# Interface swaps in a minibinder against a Cnuella takakiae response regulator

Target sequence: MRILILDDNQDAFALTDNLLKDCIQGAITFYANEEIALYKLLEHLSKRGELLPDLILIELHMPGFDAWEMLKELQRKSETRVIPIAFFTRLKSAKSHLFASRLNTPLFYKGKRFIDQAYAIHKLKKWFDNLAPTDNSYQSIF

Starting binder sequence: MAVTIFIRERDKSKWHEVTEDSDGPRPTLDSSLSGLSGAKQRDVVLAARIGLVLAKKVGADAVREYLDRAQRDFGDEVVLKMRVN

Predicted starting complex, target first:
Amino acid sequence: MRILILDDNQDAFALTDNLLKDCIQGAITFYANEEIALYKLLEHLSKRGELLPDLILIELHMPGFDAWEMLKELQRKSETRVIPIAFFTRLKSAKSHLFASRLNTPLFYKGKRFIDQAYAIHKLKKWFDNLAPTDNSYQSIF
Amino acid sequence: MAVTIFIRERDKSKWHEVTEDSDGPRPTLDSSLSGLSGAKQRDVVLAARIGLVLAKKVGADAVREYLDRAQRDFGDEVVLKMRVN
Repeated sequence: MRILILDDNQDAFALTDNLLKDCIQGAITFYANEEIALYKLLEHLSKRGELLPDLILIELHMPGFDAWEMLKELQRKSETRVIPIAFFTRLKSAKSHLFASRLNTPLFYKGKRFIDQAYAIHKLKKWFDNLAPTDNSYQSIF
Repeated sequence: MAVTIFIRERDKSKWHEVTEDSDGPRPTLDSSLSGLSGAKQRDVVLAARIGLVLAKKVGADAVREYLDRAQRDFGDEVVLKMRVN
């Protein structure tokens, strides 16, 4: 599972990175500390013919960050619009949940303690595993 | 610190141990977990695996708190148990 994480806080990234790699075997993470770094990373992977991320996690609590504009930009290109996106954020509010709902984008609150992030990773993985999987569901009927 | 996490279907008597080297829910050919959907089995085993990770990083009290939260989310279908070795 290849996971790109956008978060301007490197310590928050390091905590999430450690937990993802420990909890999800074979997890590979990519780090972008700002919007421009994310776009450059995706372009670099695409130009080299390398696999793009399976999932993009976005922190909402970053100065001057416009999540709506980023989602629109990622949907502009065919290779990035198919990548699932979730908010994985320190921002816990009714406003952030409403915002995520209007964008049809799930929100996971990561908290400050290891246990809070571990629980968020559990819910994130459950959500990811239930996304449009390889169409095996019709096969399991028979 | 070493902990062991077990899963049991609430209506059955068999306990299944989650190993540190497991890549996912491999209750395998044992029919004891066959009472759960495949998605539910993966979810429960992931919860137990995360519990093992927490034991290594922050200790048994955090594992207990996490498993209590996870246990509430599973409802009455499974029981999760921890043992400190």

The target is a response regulator receiver domain-containing protein from Cnuella takakiae, or possibly one domain of it. The site is mostly helical. Target residues L19, C23, F114, I115 and A118 form a nonpolar patch beside the rings of Y119 and H122, bordered by the charged D22, R113, D116, K125 and K126.

The 85-residue minibinder meets this site with two helices. Helix 1 lays I50 and L54 on the nonpolar patch, while helix 2 pairs E65 with target R113 and R69 with target D116. Each trial is compared with the parent, meaning the best design so far. All structures and outcomes here come from computation, and none reflects a binding measurement.

## Trial 1

Swapping S to E at position 13 is expected to help. This binder loop position has no lasting contact with the target in either form. A salt bridge appears elsewhere, between binder D73 and target K123, but its link to the swap is unclear. E13 is carried forward.

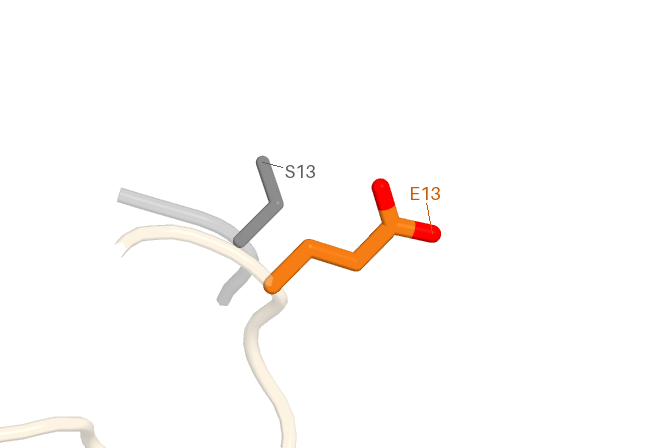
S to E at position 13, with the old side chain gray and the new one orange; target residues, blue in close-ups, are too distant to appear here. The close-ups each come from a single predicted structure, whose polar contacts are dashed; the text goes by what most predictions agree on, which may be fewer bonds.

## Trial 2

I to V at position 50 is expected to hurt badly, so the parent stays. On helix 1, the isoleucine rests against target C23, A118 and H122. Valine, one carbon smaller, no longer reaches H122, and the backbone hydrogen bond between binder D43 and that histidine also goes. The extra carbon probably fills space that steadies the helix on the target.

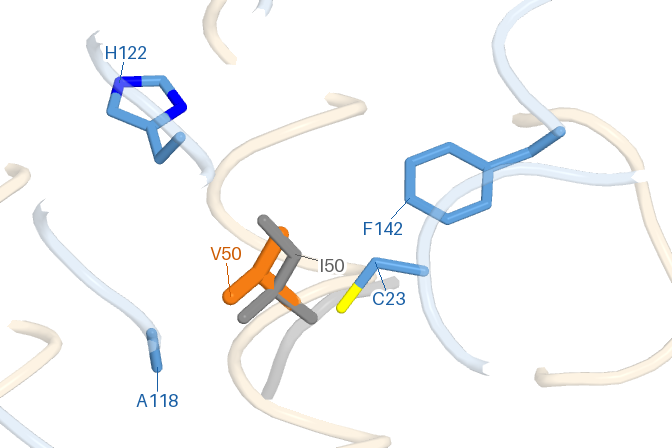
I to V at position 50, with target C23, A118, H122 and F142.

## Trial 3

The swap of L to R at position 54 is expected to hurt severely and is dropped. The parent's leucine, on helix 1, nestles among target F114, I115 and A118. With arginine, the binder cannot be placed reliably, so its contacts are unknown. A likely cause is the cost of burying a charge in a nonpolar patch.

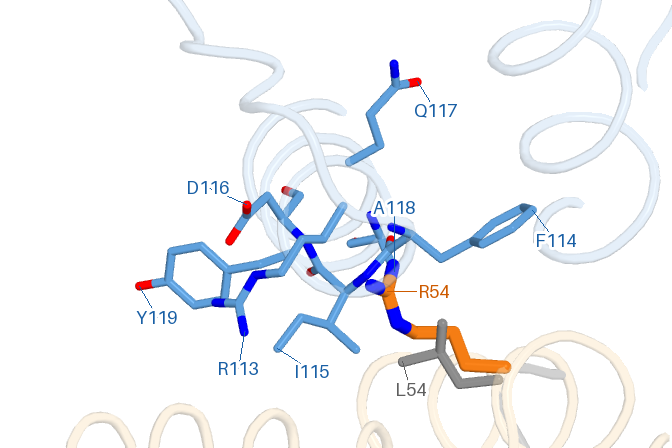
L to R at position 54, with the variant laid onto the parent's pose near target F114, I115 and A118.

## Trial 4

Two swaps, G to T at position 24 and E to F at position 65, are together expected to hurt greatly. Binder G24 lies in a loop with no regular target contact, whereas E65 on helix 2 forms a salt bridge with target R113 and leans on I115. The variant's position on the target is uncertain. Phenylalanine cannot make the salt bridge, which is a plausible cause, but the loop swap may contribute too. Neither is kept.

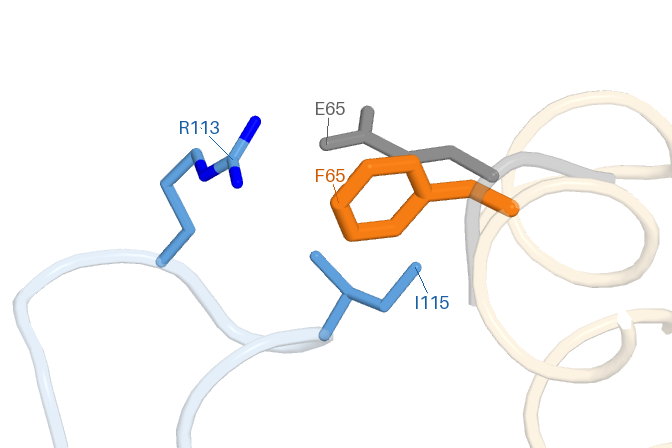
E to F at position 65, with target R113 and I115.

## Trial 5

Changing E to L at position 65 is expected to hurt a great deal. Leucine still touches target I115 but gives up the salt bridge to R113. Binder Y66 gains a hydrogen bond to target H122, while helix 1 loses contacts with target H122 and L19. Nonpolar contact alone seems a poor substitute for the charge pair, and the parent keeps E65.

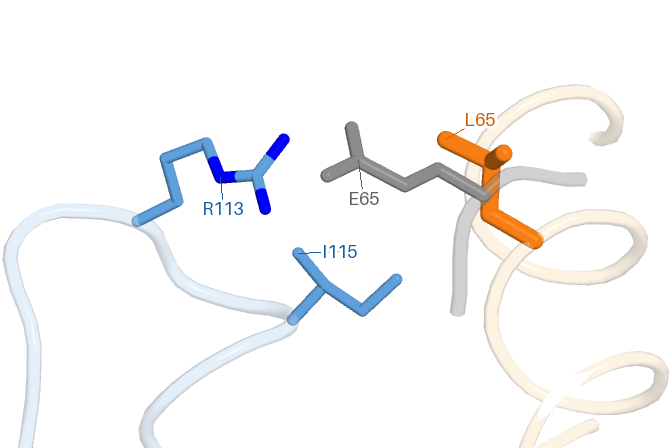
E to L at position 65, with target R113 and I115.

## Trial 6

L to M at position 54 is expected to make little difference. Methionine covers target F114, I115 and A118 as leucine does, suggesting that a flexible nonpolar chain of similar size fits here. New contacts from binder R49 to target Q25 and binder A62 to target I115 bring no clear advantage. The parent retains leucine.

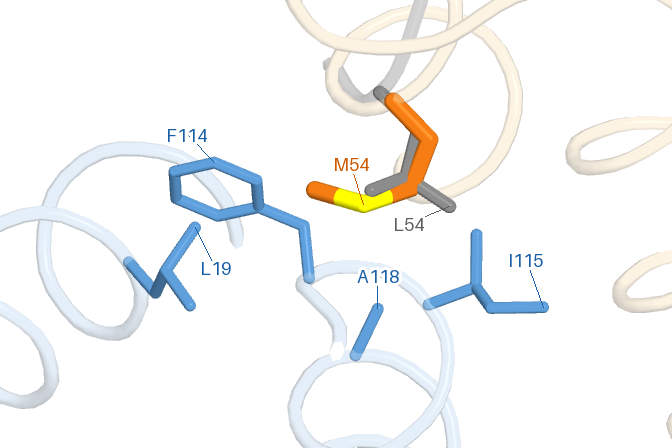
L to M at position 54, with target L19, F114, I115 and A118.

## Trial 7

Together, L to I at position 33 and A to V at position 70 are expected to help. Binder position 33, in a loop, has no consistent target contact before or after. On helix 2, A70 only grazes target Y119, and the larger valine settles against it. Better packing on the tyrosine is a reasonable explanation, although the trial does not separate the two swaps. Both enter the parent.

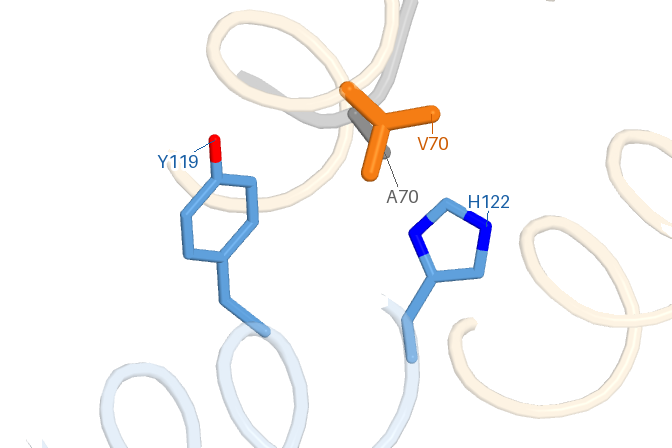
A to V at position 70, with target Y119 and H122.

## Trial 8

Combining R to H at position 49 with D to F at position 73 is expected to hurt substantially. On helix 1, R49 brushes target C23, and histidine only skims target D22 and C23. On helix 2, phenylalanine spreads over target Y119, H122, K123 and K126 but forfeits the aspartate's hydrogen bond to Y119.

Binder D43 and L46 also lose their hold on target H122, and binder D43 sits near the like charge of target D129. The bulky ring may displace helix 1, though neither swap can be blamed alone. Both are discarded.

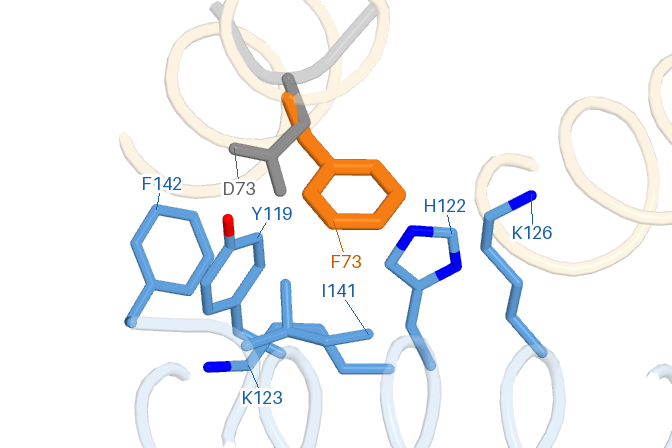
D to F at position 73, with target Y119, H122, K123 and K126.

## Trial 9

V to F at position 44 is expected to hurt badly and is not kept. Neither side chain at this helix 1 position holds a target contact, so the effect looks indirect. Binder D43 and A47 lose contacts with target H122 as binder Y66 and V70 gain them. Binder K57 leaves target L19, and binder R49 meets target C23. The large ring may alter how the binder's own helices sit together.

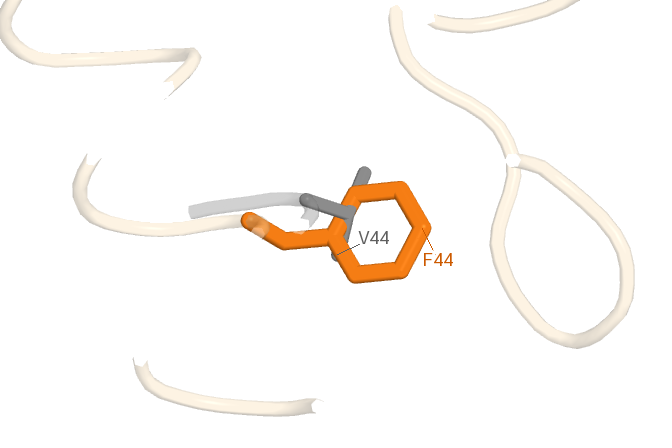
V to F at position 44, with no target residue near enough to draw.

## Trial 10

Swapping R to F at position 69 is expected to hurt sharply. On helix 2, arginine lies against target Y119 and forms a salt bridge with D116, despite the nearby positive charge of target R113. Phenylalanine preserves only the Y119 contact, and binder D43, L46 and F74 lose contacts with target H122. The salt bridge appears to be worth more than relief from the repulsion. R69 stays.

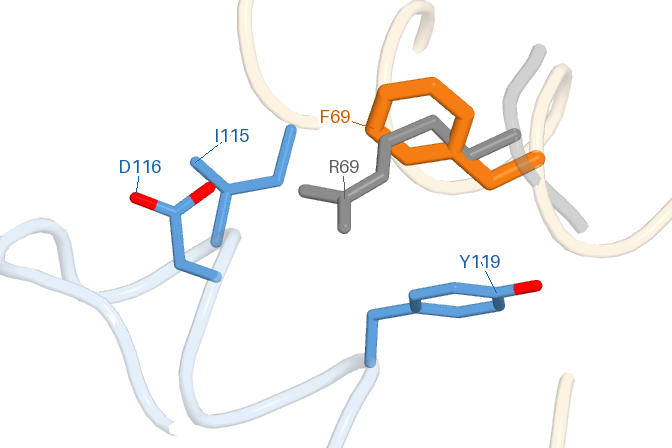
R to F at position 69, with target I115, D116 and Y119.

## Trial 11

A to G at position 47 is expected to help. On helix 1, alanine presses against target H122, whereas glycine makes a backbone hydrogen bond to it. Glycine usually costs a helix some stability, but removing the methyl group may let the histidine approach the main chain.

Binder V70 also gains contact with target H122. In exchange, binder V53 leaves target C23, and binder D43 loses a hydrogen bond to target H122 and its salt bridge to K126 while nearing target D129. G47 joins the parent.

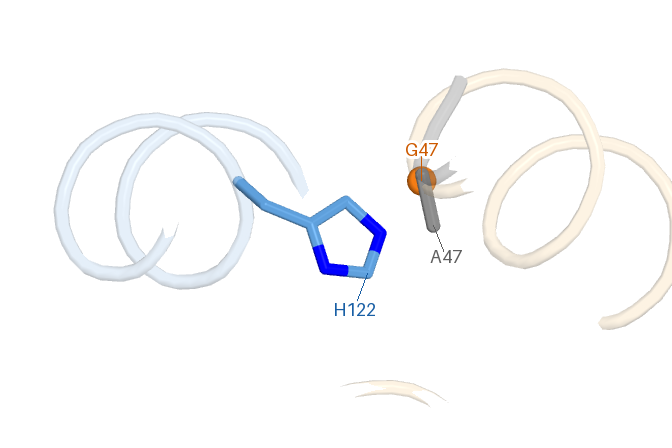
A to G at position 47, with target H122.

## Trial 12

The swap of I to L at position 50 is expected to hurt greatly. Leucine keeps the contacts with target C23, A118 and H122 and adds I121. However, binder G47 loses its hydrogen bond to target H122, and binder K57 parts from target L19 and D22. Since the two side chains are the same size, their different branching probably shifts helix 1. The parent is unchanged.

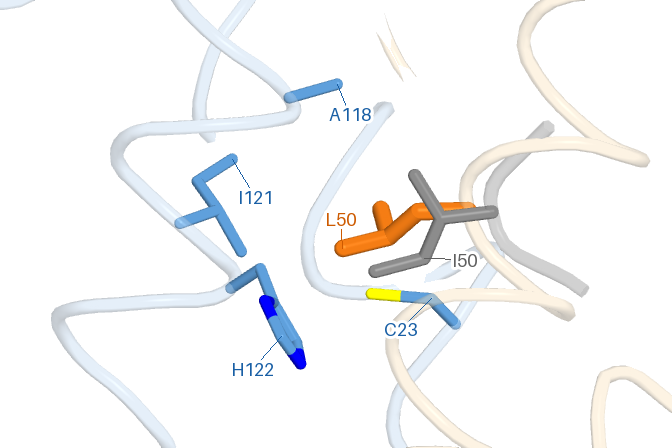
I to L at position 50, with target C23, A118, I121 and H122.

## Trial 13

Repeated on the current parent, I to V at position 50 is again expected to hurt badly. Valine falls short of target H122, and binder D43, L46 and F74 lose contacts with that histidine too. A new hydrogen bond from binder R42 to target N130 and renewed contact between binder V53 and target C23 do not compensate. The position seems to need both the reach and the shape of isoleucine, which stays.

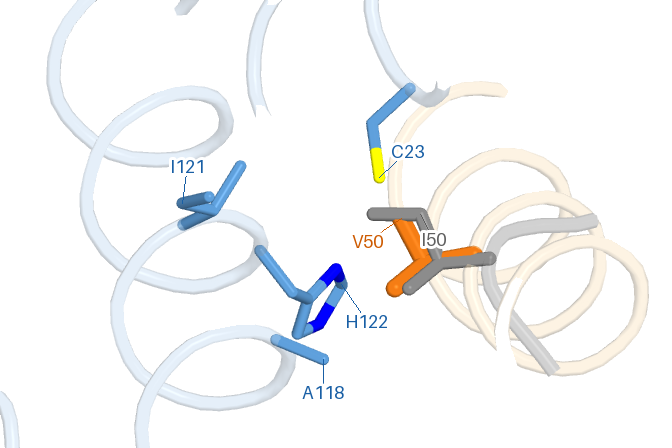
I to V at position 50, with target C23, A118, I121 and H122.

## Trial 14

Little change is expected from R to K at position 26. The swap preserves a positive charge in a binder loop, and neither residue engages the target steadily. The parent keeps R26.

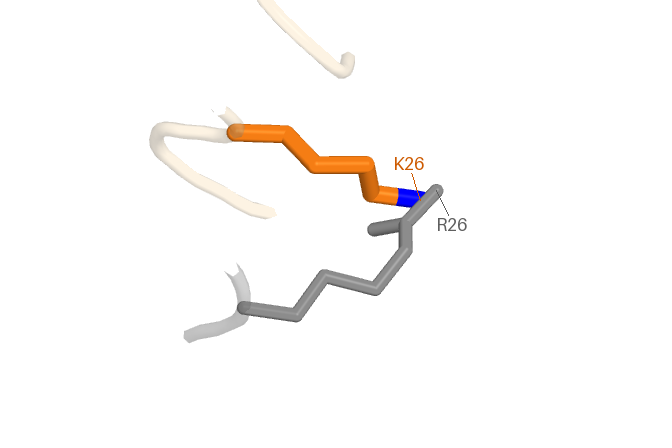
R to K at position 26, with the parent laid onto the new pose and no target residue near enough to draw.

## Trial 15

E to K at position 65 is expected to hurt severely and is dropped. The parent's glutamate pairs with target R113 and touches I115, but the variant has no dependable placement. Lysine would put one positive charge opposite another, which fits the idea that this position needs an acidic partner for the target's arginine.

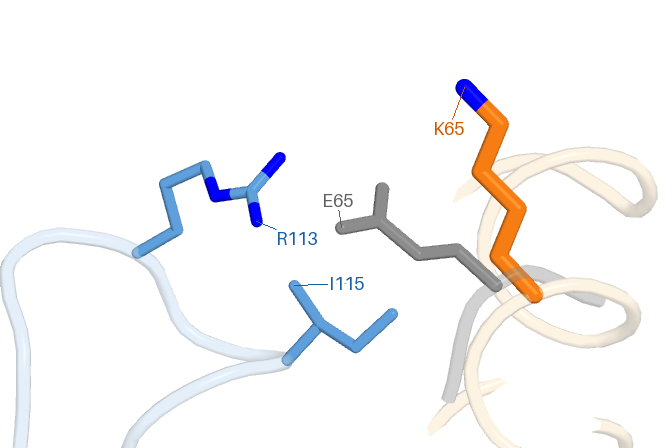
E to K at position 65, with target R113 and I115.

## Trial 16

Reverting E to S at position 13 while swapping R to F at position 69 is expected to hurt. Binder position 13 still has no stable target contact. F69 rests on target Y119 but lacks the salt bridge to D116, as in trial 10. The setback is smaller here, but both the parent and the accompanying swap differ, so the reason is unresolved. Neither swap is adopted.

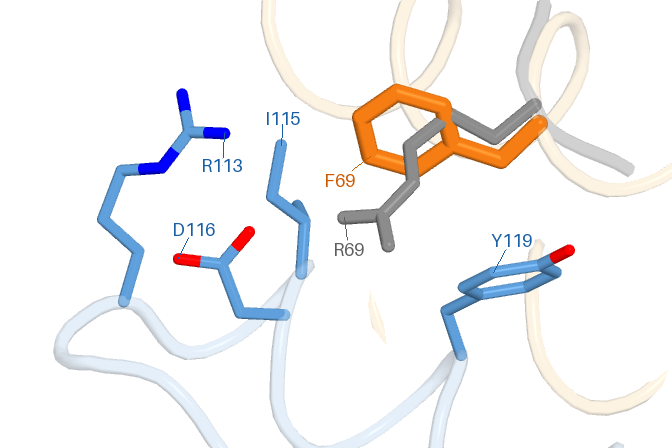
R to F at position 69, with target R113, I115, D116 and Y119.

## Trial 17

L to F at position 54 and E to M at position 65 are jointly expected to hurt a great deal. In the parent, L54 fits against target F114, I115 and A118, and E65 pairs with target R113. The modelled variant complex is too uncertain to show what replaces these contacts. Phenylalanine may crowd the patch and methionine cannot form the salt bridge, so either could be responsible. The parent stands.

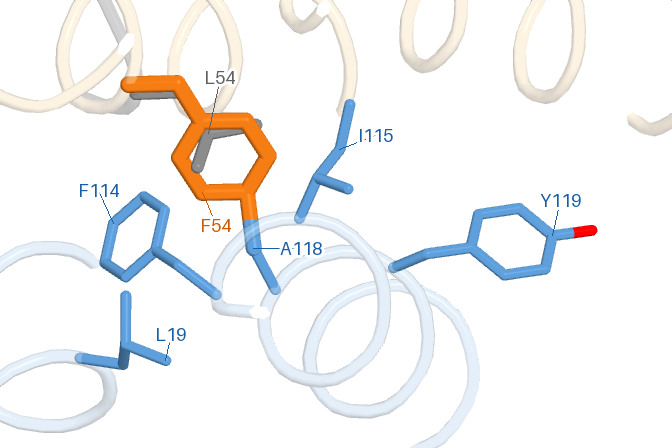
L to F at position 54, with target L19, F114, I115, A118 and Y119.

## The final design

The best design is the one from trial 11: MAVTIFIRERDKEKWHEVTEDSDGPRPTLDSSISGLSGAKQRDVVLGARIGLVLAKKVGADAVREYLDRVQRDFGDEVVLKMRVN

It carries S to E at position 13, L to I at position 33, A to G at position 47 and A to V at position 70. Together these swaps are expected to help greatly relative to the start, and the interface is predicted with confidence.

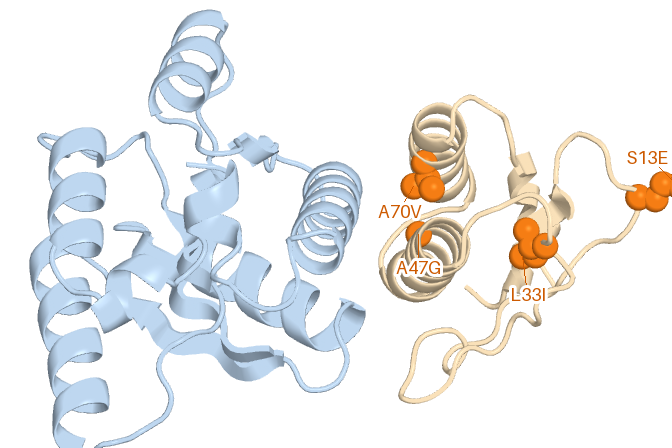
The final complex, with the target pale blue, the binder pale orange and the side chains that differ from the start as orange spheres.

## What this target wants from a binder

On helix 1, the predictions favor closely fitted nonpolar side chains. Binder position 50 prefers isoleucine against target C23, A118 and H122, with both valine and leucine faring far worse. Position 54 accepts leucine or methionine against target F114, I115 and A118, but not arginine. Binder K57 borders this patch and pairs with target D22, though it is never varied.

On helix 2, the predictions favor complementary charges: glutamate at position 65 for target R113 and arginine at position 69 for target D116. The best design also meets target Y119 with nonpolar V70 and hydrogen-bonding D73, although the evidence for each comes from paired swaps.

Target H122 appears to be the hub, contacted by binder D43, L46, G47, I50, V70 and F74, and glycine is favored over alanine at position 47 beside it. Away from the interface, glutamate is favored at binder position 13 for reasons the contacts leave open. The predictions argue against trading the salt bridges of helix 2 for nonpolar contact, placing a bulky ring at binder position 44, or adding packing at the expense of the hydrogen bonds between helix 1 and target H122.